Client: A loop proline, followed directly by a phenylalanine, marks the site I want to bind on a two-component system response regulator from a Bacteroidales bacterium.

The target sequence is: MKKILILDDKEAIAKILSMYIGKENEIVWFDNPQKGIVWLDQGNIPDLIITDLNMPIMSGEEFLKYIKQNQLYREIKVIILSSNDSTTEKIRLLEMGAIDYIVKPFNPVELNLRVKKLL

My starting minibinder, 76 residues long, is: REELKEKFKERFGDLLYDLEFDSEGKAFLYIIIGDKPLFWEVEKGENLGIDEDELDEEELETFNKIKEFFDKELNQ

Modelled complex:
Amino acid sequence: MKKILILDDKEAIAKILSMYIGKENEIVWFDNPQKGIVWLDQGNIPDLIITDLNMPIMSGEEFLKYIKQNQLYREIKVIILSSNDSTTEKIRLLEMGAIDYIVKPFNPVELNLRVKKLL
Amino acid sequence: REELKEKFKERFGDLLYDLEFDSEGKAFLYIIIGDKPLFWEVEKGENLGIDEDELDEEELETFNKIKEFFDKELNQ
């Protein structure tokens, strides 16, 4: 059983993701990345992070930078969820270290399959 | 779009949902009915999540009301 951190301020999307991928995994969800950082800094290391890109106060991009610049966390796989379907933005975030970039609206069944391949 | 979101909220706002639109303006509904997660492509009427056969009678009645809502609003 793997541990997955979900960061998304949209409760319905976060809960639906948790119901699909939580059948085989432990899910931890926060509605903002600062809570995720506190959780990580308490010594919790997930096998995968799924984060929305556009969140208030701290964006998913800023969170990705925090993860990839921290020696303790930089090996954690990060999936970005975004409404922006720009090829330039997708390439940029993958180059920053995201393992996948998924455009909203996404199919939760398809996302679960991608998660299984990563874990 | 905004009008559709407001009308949906007025009628179904007690449900946990998120109504999204893709870059072409097509509507997708993420919704939890009872304890069942659904992902529904509105214009195609395609449920890509849990099979409708897994919904109990009250859950199915609720989902059918949602389908009727979109049929009415998108056929005007």
């Amino acid at each position: 059983m793997k541990k997955i951190l979900i960061l998304d301020d949209k409760e319905a999307i976060a809960k639906i993701l948790s119901m699909y991928i939580g059948k085989e995994n432990e899910i931890v969800w926060f509605d903002n990345p600062q809570k995720g950082i506190v959780w990580l800094d308490q010594g919790n290391i997930p096998d995968l992070i799924i984060t929305d890109l556009n969140m208030p106060i701290m964006s998913g991009e800023e969170f990705l930078k925090y993860i990839k610049q921290n020696q303790l966390y930089r090996e954690i796989k990060v999936i970005i969820l975004s409404s922006n379907d720009s090829t330039t933005e997708k390439i940029r975030l993958l180059e920053m270290g995201a393992i996948d970039y998924i455009v909203k609206p996404f199919n939760p069944v398809e996302l679960n399959l991608r998660v299984k391949k990563l874990l | 779009r905004e009008e559709l979101k407001e009308k949906f909220k007025e009628r179904f706002g007690d449900l946990l949902y998120d109504l999204e639109f893709d870059s072409e303006g097509k509507a997708f509904l993420y919704i939890i009915i009872g304890d069942k997660p659904l992902f529904w492509e509105v214009e195609k009427g395609e449920n890509l999540g849990i099979d409708e056969d897994e919904l109990d009678e009250e859950e199915l009645e609720t989902f059918n009301k949602i389908k009727e809502f979109f049929d009415k609003e998108l056929n005007q």

How do they meet?

Consultant: Every structure and binding effect here is inferred by computation, and none is measured. That proline is target Pro105. The binder lays three strands against its loop and against a neighbouring helix carrying Ile13, Ile16, Met19 and Tyr20. Target Lys10, Glu11 and Lys15 add charge beside this largely nonpolar surface.

Client: Is Y30I, in the binder's second strand, predicted to strengthen or weaken binding?

Consultant: Predicted to weaken it. Binder Tyr30 rests against target Ile13, Ile16 and Pro105 and hydrogen-bonds to the Phe106 backbone. Isoleucine is shorter and has no hydroxyl, so it probably cannot do both jobs. The variant has no reliable modelled pose, so its contacts are unknown.

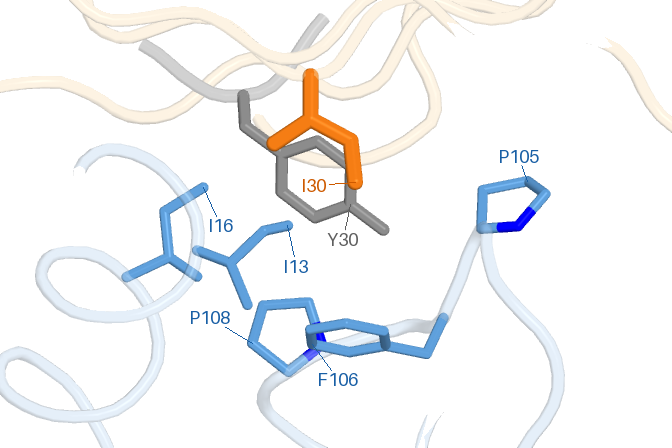
Y30I, with the old side chain in gray, the new one in orange, and target Ile13, Ile16, Pro105, Phe106 and Pro108 in blue. The close-ups each come from a single predicted structure, whose polar contacts are dashed; the text counts only contacts that most of the models share.

Client: In which direction does the loop mutation L16F push binding?

Consultant: Downward, by prediction. Binder Leu16 fits against target Glu11, Ala12 and Lys15, whereas phenylalanine only grazes the first two. Binder Asp18 picks up target Lys10, but the rigid ring seems a poorer match for this patch of helix.

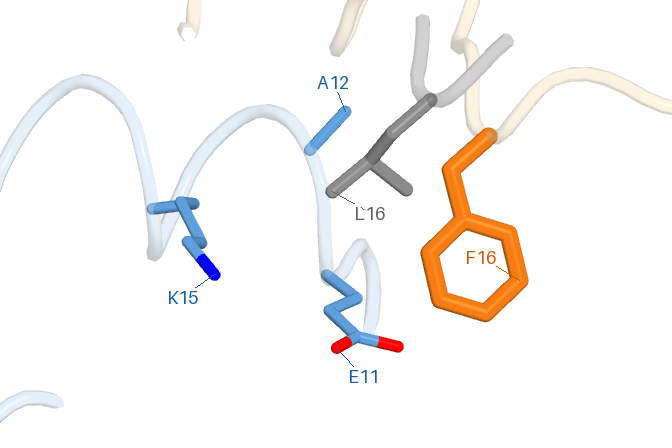
L16F beside target Glu11, Ala12 and Lys15.

Client: Is D18E, in the first strand, enhancing, neutral or detrimental for affinity?

Consultant: Enhancing, as modelled. Binder Asp18 touches target Ile13; glutamate keeps that contact and also reaches Lys10. The extra methylene plausibly brings the acid nearer that positive charge. Binder Tyr30 also settles against target Phe106. D18E is carried forward into the parent sequence, the best design so far, on which each round builds.

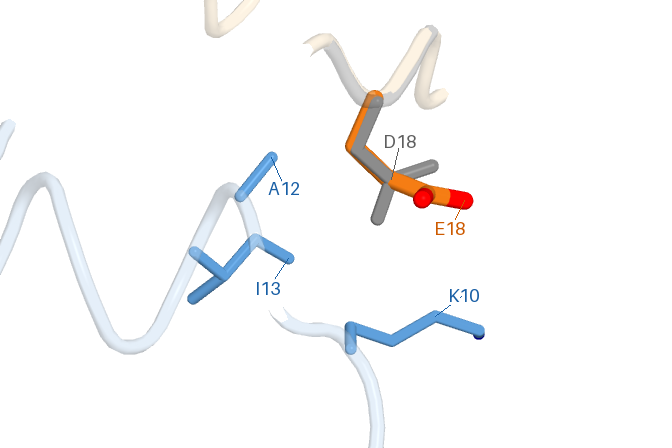
D18E with target Lys10, Ala12 and Ile13.

Client: What is the impact of G49N, in a binder loop, on binding strength?

Consultant: Predicted strength increases. Binder Gly49 only brushes target Tyr20 and Val109, while asparagine supplies an amide that hydrogen-bonds to Tyr20. Binder Phe39 also gains target Pro105, and the backbone of binder Leu48 bonds to target Asn107. These gains apparently outweigh losing the Tyr30 packing against target Phe106 and a backbone hydrogen bond from binder Pro37 to Tyr20. The parent sequence becomes D18E+G49N.

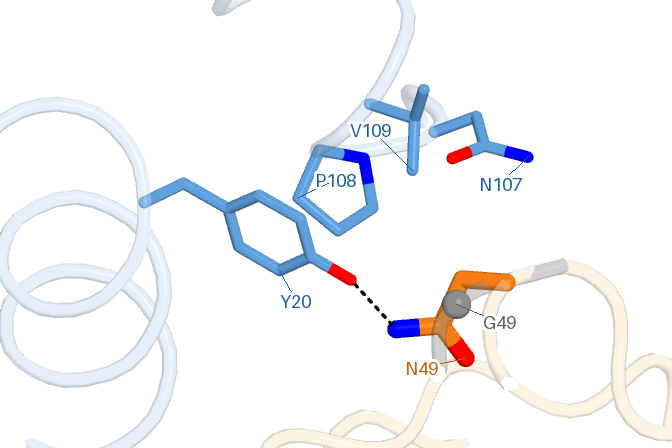
G49N with target Tyr20, Asn107, Pro108 and Val109.

Client: I'm thinking about F28H in the second strand. Worth it?

Consultant: Probably not; binding is predicted to fall. Both rings lie against target Pro105, but the more polar histidine may cover it less well. The Phe39 and Leu48 contacts gained in the previous round disappear, and binder Glu20 trades target Ile13 for a salt bridge with Lys104, which does not rescue the variant.

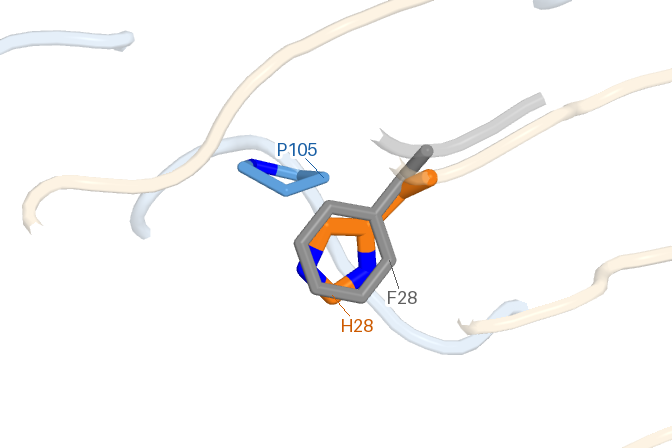
F28H next to target Pro105.

Client: Should I expect F39L, in the third strand, to strengthen or weaken binding?

Consultant: It is predicted to weaken it greatly. Binder Phe39 spans target Pro105, Phe106, Asn107 and Pro108, while leucine merely skims the middle two. Binder Leu48 also loses its bond to Asn107. A broad aromatic face seems necessary along this loop, and a new salt bridge from binder Glu18 to target Lys10 is no substitute.

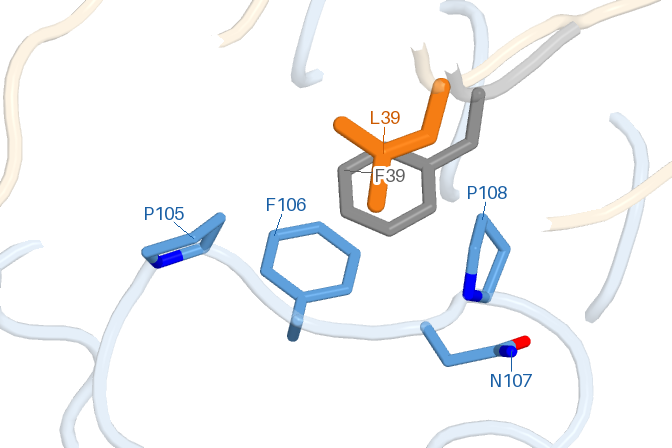
F39L alongside target Pro105, Phe106, Asn107 and Pro108.

Client: Which way does L16E push binding?

Consultant: Downward, in the prediction. Of the three target residues that binder Leu16 meets, glutamate keeps only Glu11, placing two negative charges together. Binder Ile32 also shifts from target Ile16 to Glu11. Repulsion probably contributes, but since uncharged phenylalanine loses too, leucine's fit seems to matter in itself.

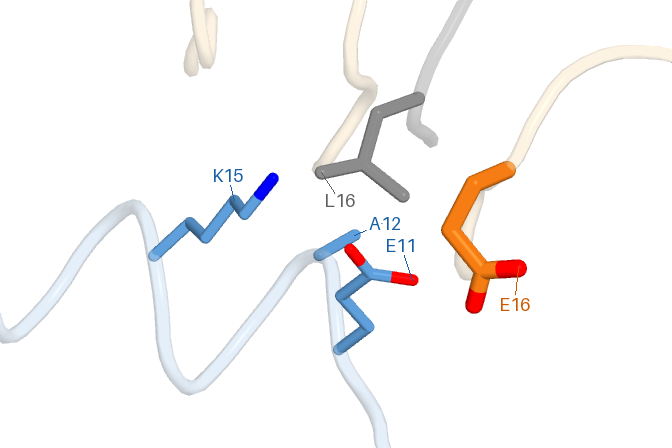
L16E with target Glu11, Ala12 and Lys15.

Client: How would you classify N49F: enhancing, neutral or detrimental?

Consultant: Detrimental to computed affinity. Phenylalanine contacts target Tyr20, Pro108 and Val109 but gives up the hydrogen bond to Tyr20. Three supporting contacts go too: binder Glu20 with target Ile13, Phe39 with Pro105, and Leu48 with Asn107. Added nonpolar contact apparently cannot replace the arrangement that asparagine supports.

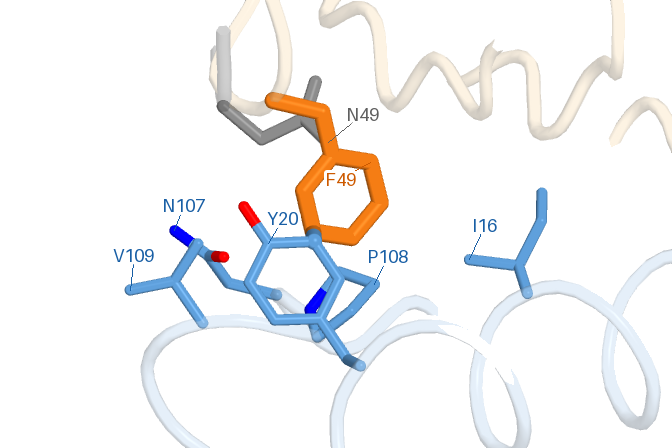
N49F among target Ile16, Tyr20, Asn107, Pro108 and Val109.

Client: What does D22N, in the first strand, do to binding strength?

Consultant: Predicted strength is essentially unaffected. Aspartate and asparagine are similar in shape and both sit against target Pro105, so the charge seems dispensable here. The parent sequence keeps Asp22.

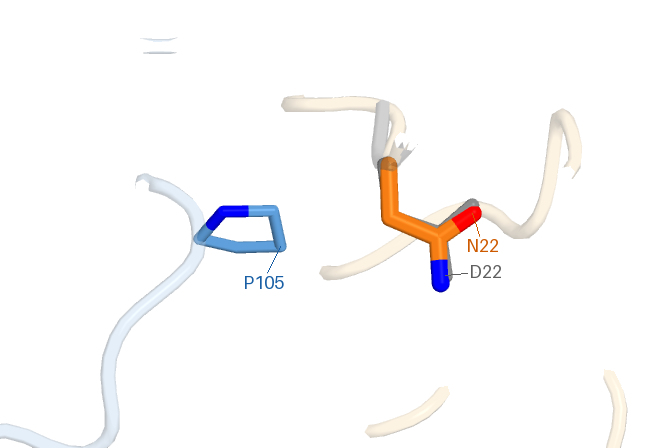
D22N beside target Pro105.

Client: Would E18R be worth making?

Consultant: Probably not; binding is expected to drop. Like binder Glu18, arginine touches target Lys10 and Ile13, but it sets a positive charge beside the lysine. Binder Pro37 regains its backbone bond to target Tyr20, yet the variant still loses. With the same partners retained, repulsion is the likely cause.

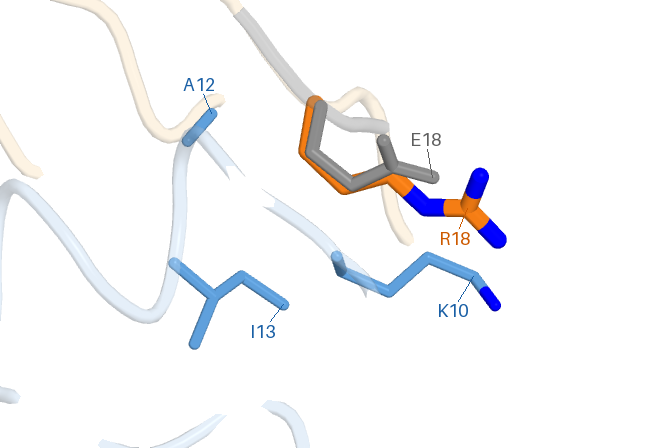
E18R with target Lys10, Ala12 and Ile13.

Client: Is D22Y predicted to strengthen or weaken binding?

Consultant: Predicted to weaken it. Tyrosine keeps the aspartate's contact with target Pro105 and adds Ser83 and Lys104. However, binder Tyr30 leaves Pro105 while gaining Phe106, binder Glu20 leaves Ile13, and binder Glu24 comes near the like-charged target Asp85. The bulky ring may displace its neighbours, at a cost that a salt bridge from binder Glu18 to target Lys10 does not cover.

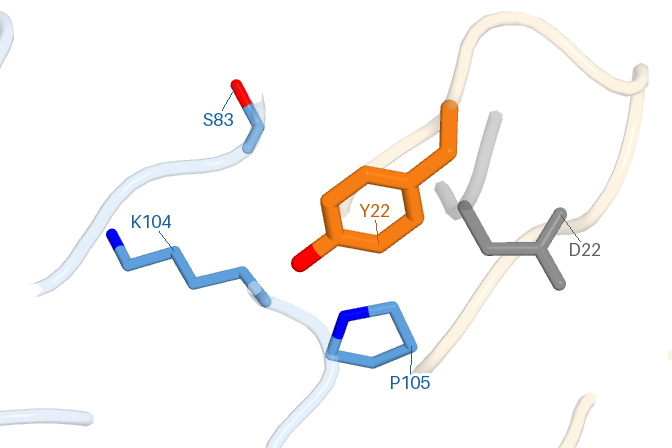
D22Y with target Ser83, Lys104 and Pro105.

Client: In which direction does N49Q move binding?

Consultant: Downward, as computed. Glutamine offers the same amide as binder Asn49, yet it loses the bond to target Tyr20 and finds no lasting partner. The same three supporting contacts vanish as with N49F. One extra methylene probably puts the amide out of position.

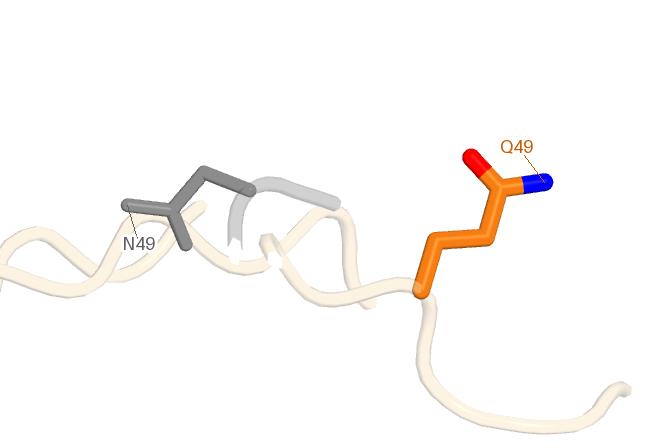
N49Q, with the old binder laid onto the new pose and no target residue close enough to draw.

Client: Is N49P enhancing, neutral or detrimental?

Consultant: Detrimental to predicted affinity. Proline nestles against target Tyr20 and Val109, but its side chain cannot hydrogen-bond, and those three supporting contacts are lost again. It may also constrain the binder loop, though losing asparagine's well-placed amide is the explanation that fits all three replacements.

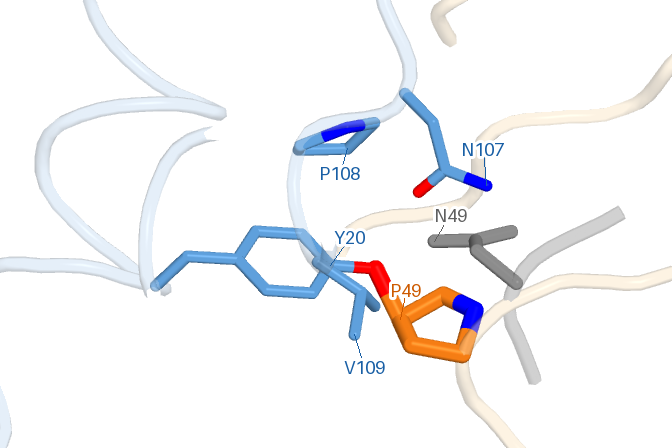
N49P with target Tyr20, Asn107, Pro108 and Val109.

Client: How does K5R, in the binder's first helix, affect binding strength?

Consultant: Modelled strength stays about the same. Neither side chain holds a contact with the target, and the positive charge is preserved. The parent sequence keeps Lys5.

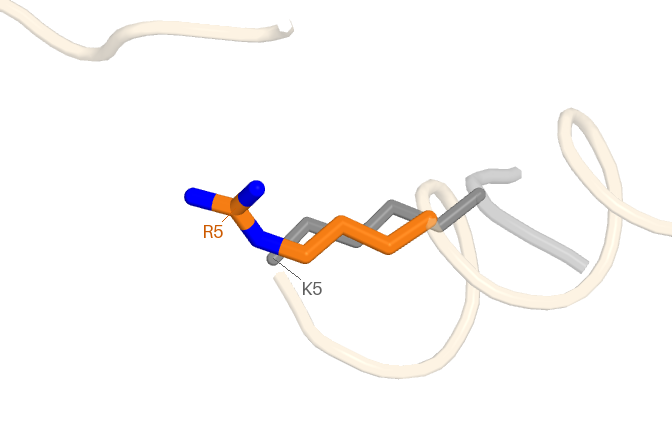
K5R, with no target residue near enough to draw.

Client: I'm considering F28T. Worth it?

Consultant: Probably not; weaker binding is predicted. Threonine still meets target Pro105, but binder Phe39 loses Pro105 and Phe106 while picking up Val109, and binder Glu20 loses Ile13. Together with F28H, this suggests that the large nonpolar ring of binder Phe28 both covers the proline and helps keep Phe39 in place.

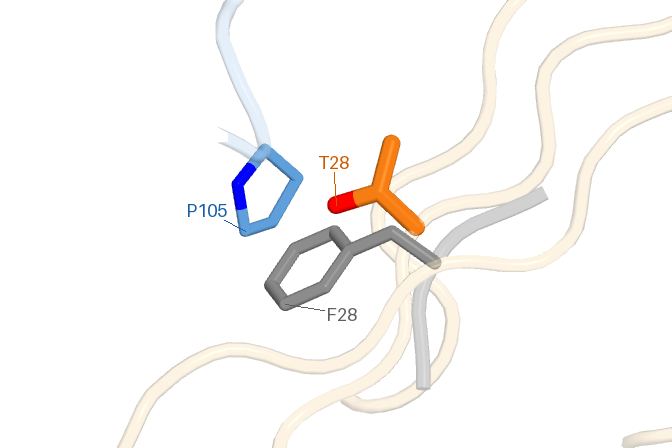
F28T next to target Pro105.

Client: Is W40Y, in the third strand, expected to strengthen or weaken binding?

Consultant: Predicted to strengthen it, so it joins the parent sequence. Neither tryptophan nor tyrosine makes a persistent target contact, although binder Glu18 gains a salt bridge with target Lys10. The smaller ring might adjust how the strands sit. That bridge also appears in losing variants, however, so the contacts do not fully explain the gain.

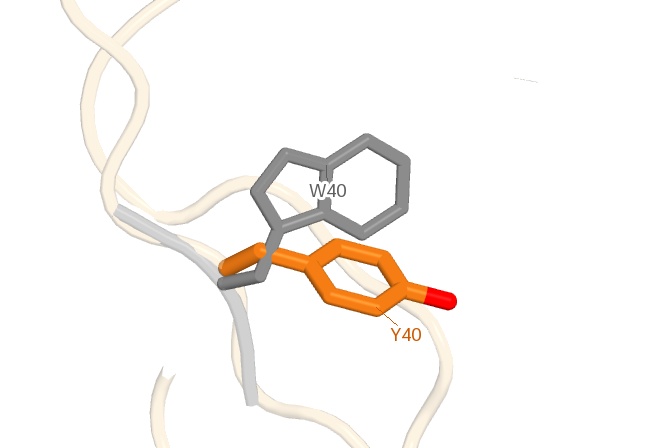
W40Y, with no target residue within drawing range.

Client: Which design comes out best overall?

Consultant: D18E+G49N+W40Y, which is predicted to bind far better than the starting design and has a confidently modelled interface.

Its sequence is: REELKEKFKERFGDLLYELEFDSEGKAFLYIIIGDKPLFYEVEKGENLNIDEDELDEEELETFNKIKEFFDKELNQ

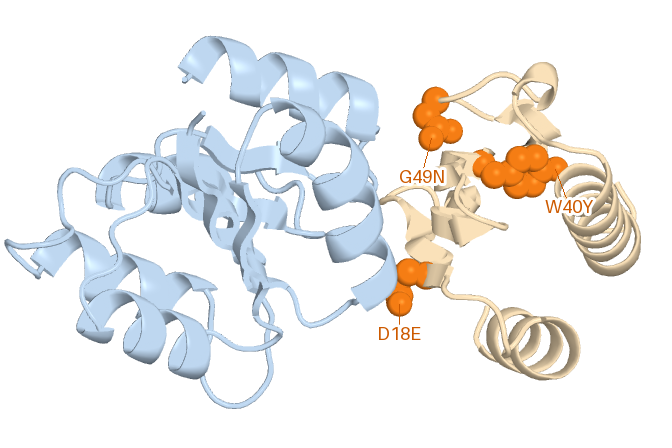
The whole final complex, with the target in pale blue, the binder in pale orange, and side chains that differ from the start as orange spheres.

Client: So what does this target want from a binder?

Consultant: The predictions favor three binder aromatics around target Pro105: Phe28 against the proline, Tyr30 linking the helix to the Phe106 backbone, and Phe39 spanning Pro105 to Pro108. Shrinking Phe39 to leucine is especially costly. Along the target helix, they favor leucine at binder position 16. Binder Ile32 and Pro37 cover target Ile16 and Met19, though no round tests them.

Around that core, they favor polar side chains of the proper reach: glutamate at binder position 18 for target Lys10, and asparagine at 49 for target Tyr20, accompanied by the Leu48 backbone bond to target Asn107. Tyrosine is preferred to tryptophan at binder position 40, apparently indirectly, while positions 5 and 22 tolerate conservative mutations.

They argue against like charges beside target Lys10 or Glu11, smaller replacements for the three core aromatics, and bulky rings at binder positions 16, 22 or 49. A side chain that touches more of this target can still lower predicted affinity when its neighbours lose their own contacts.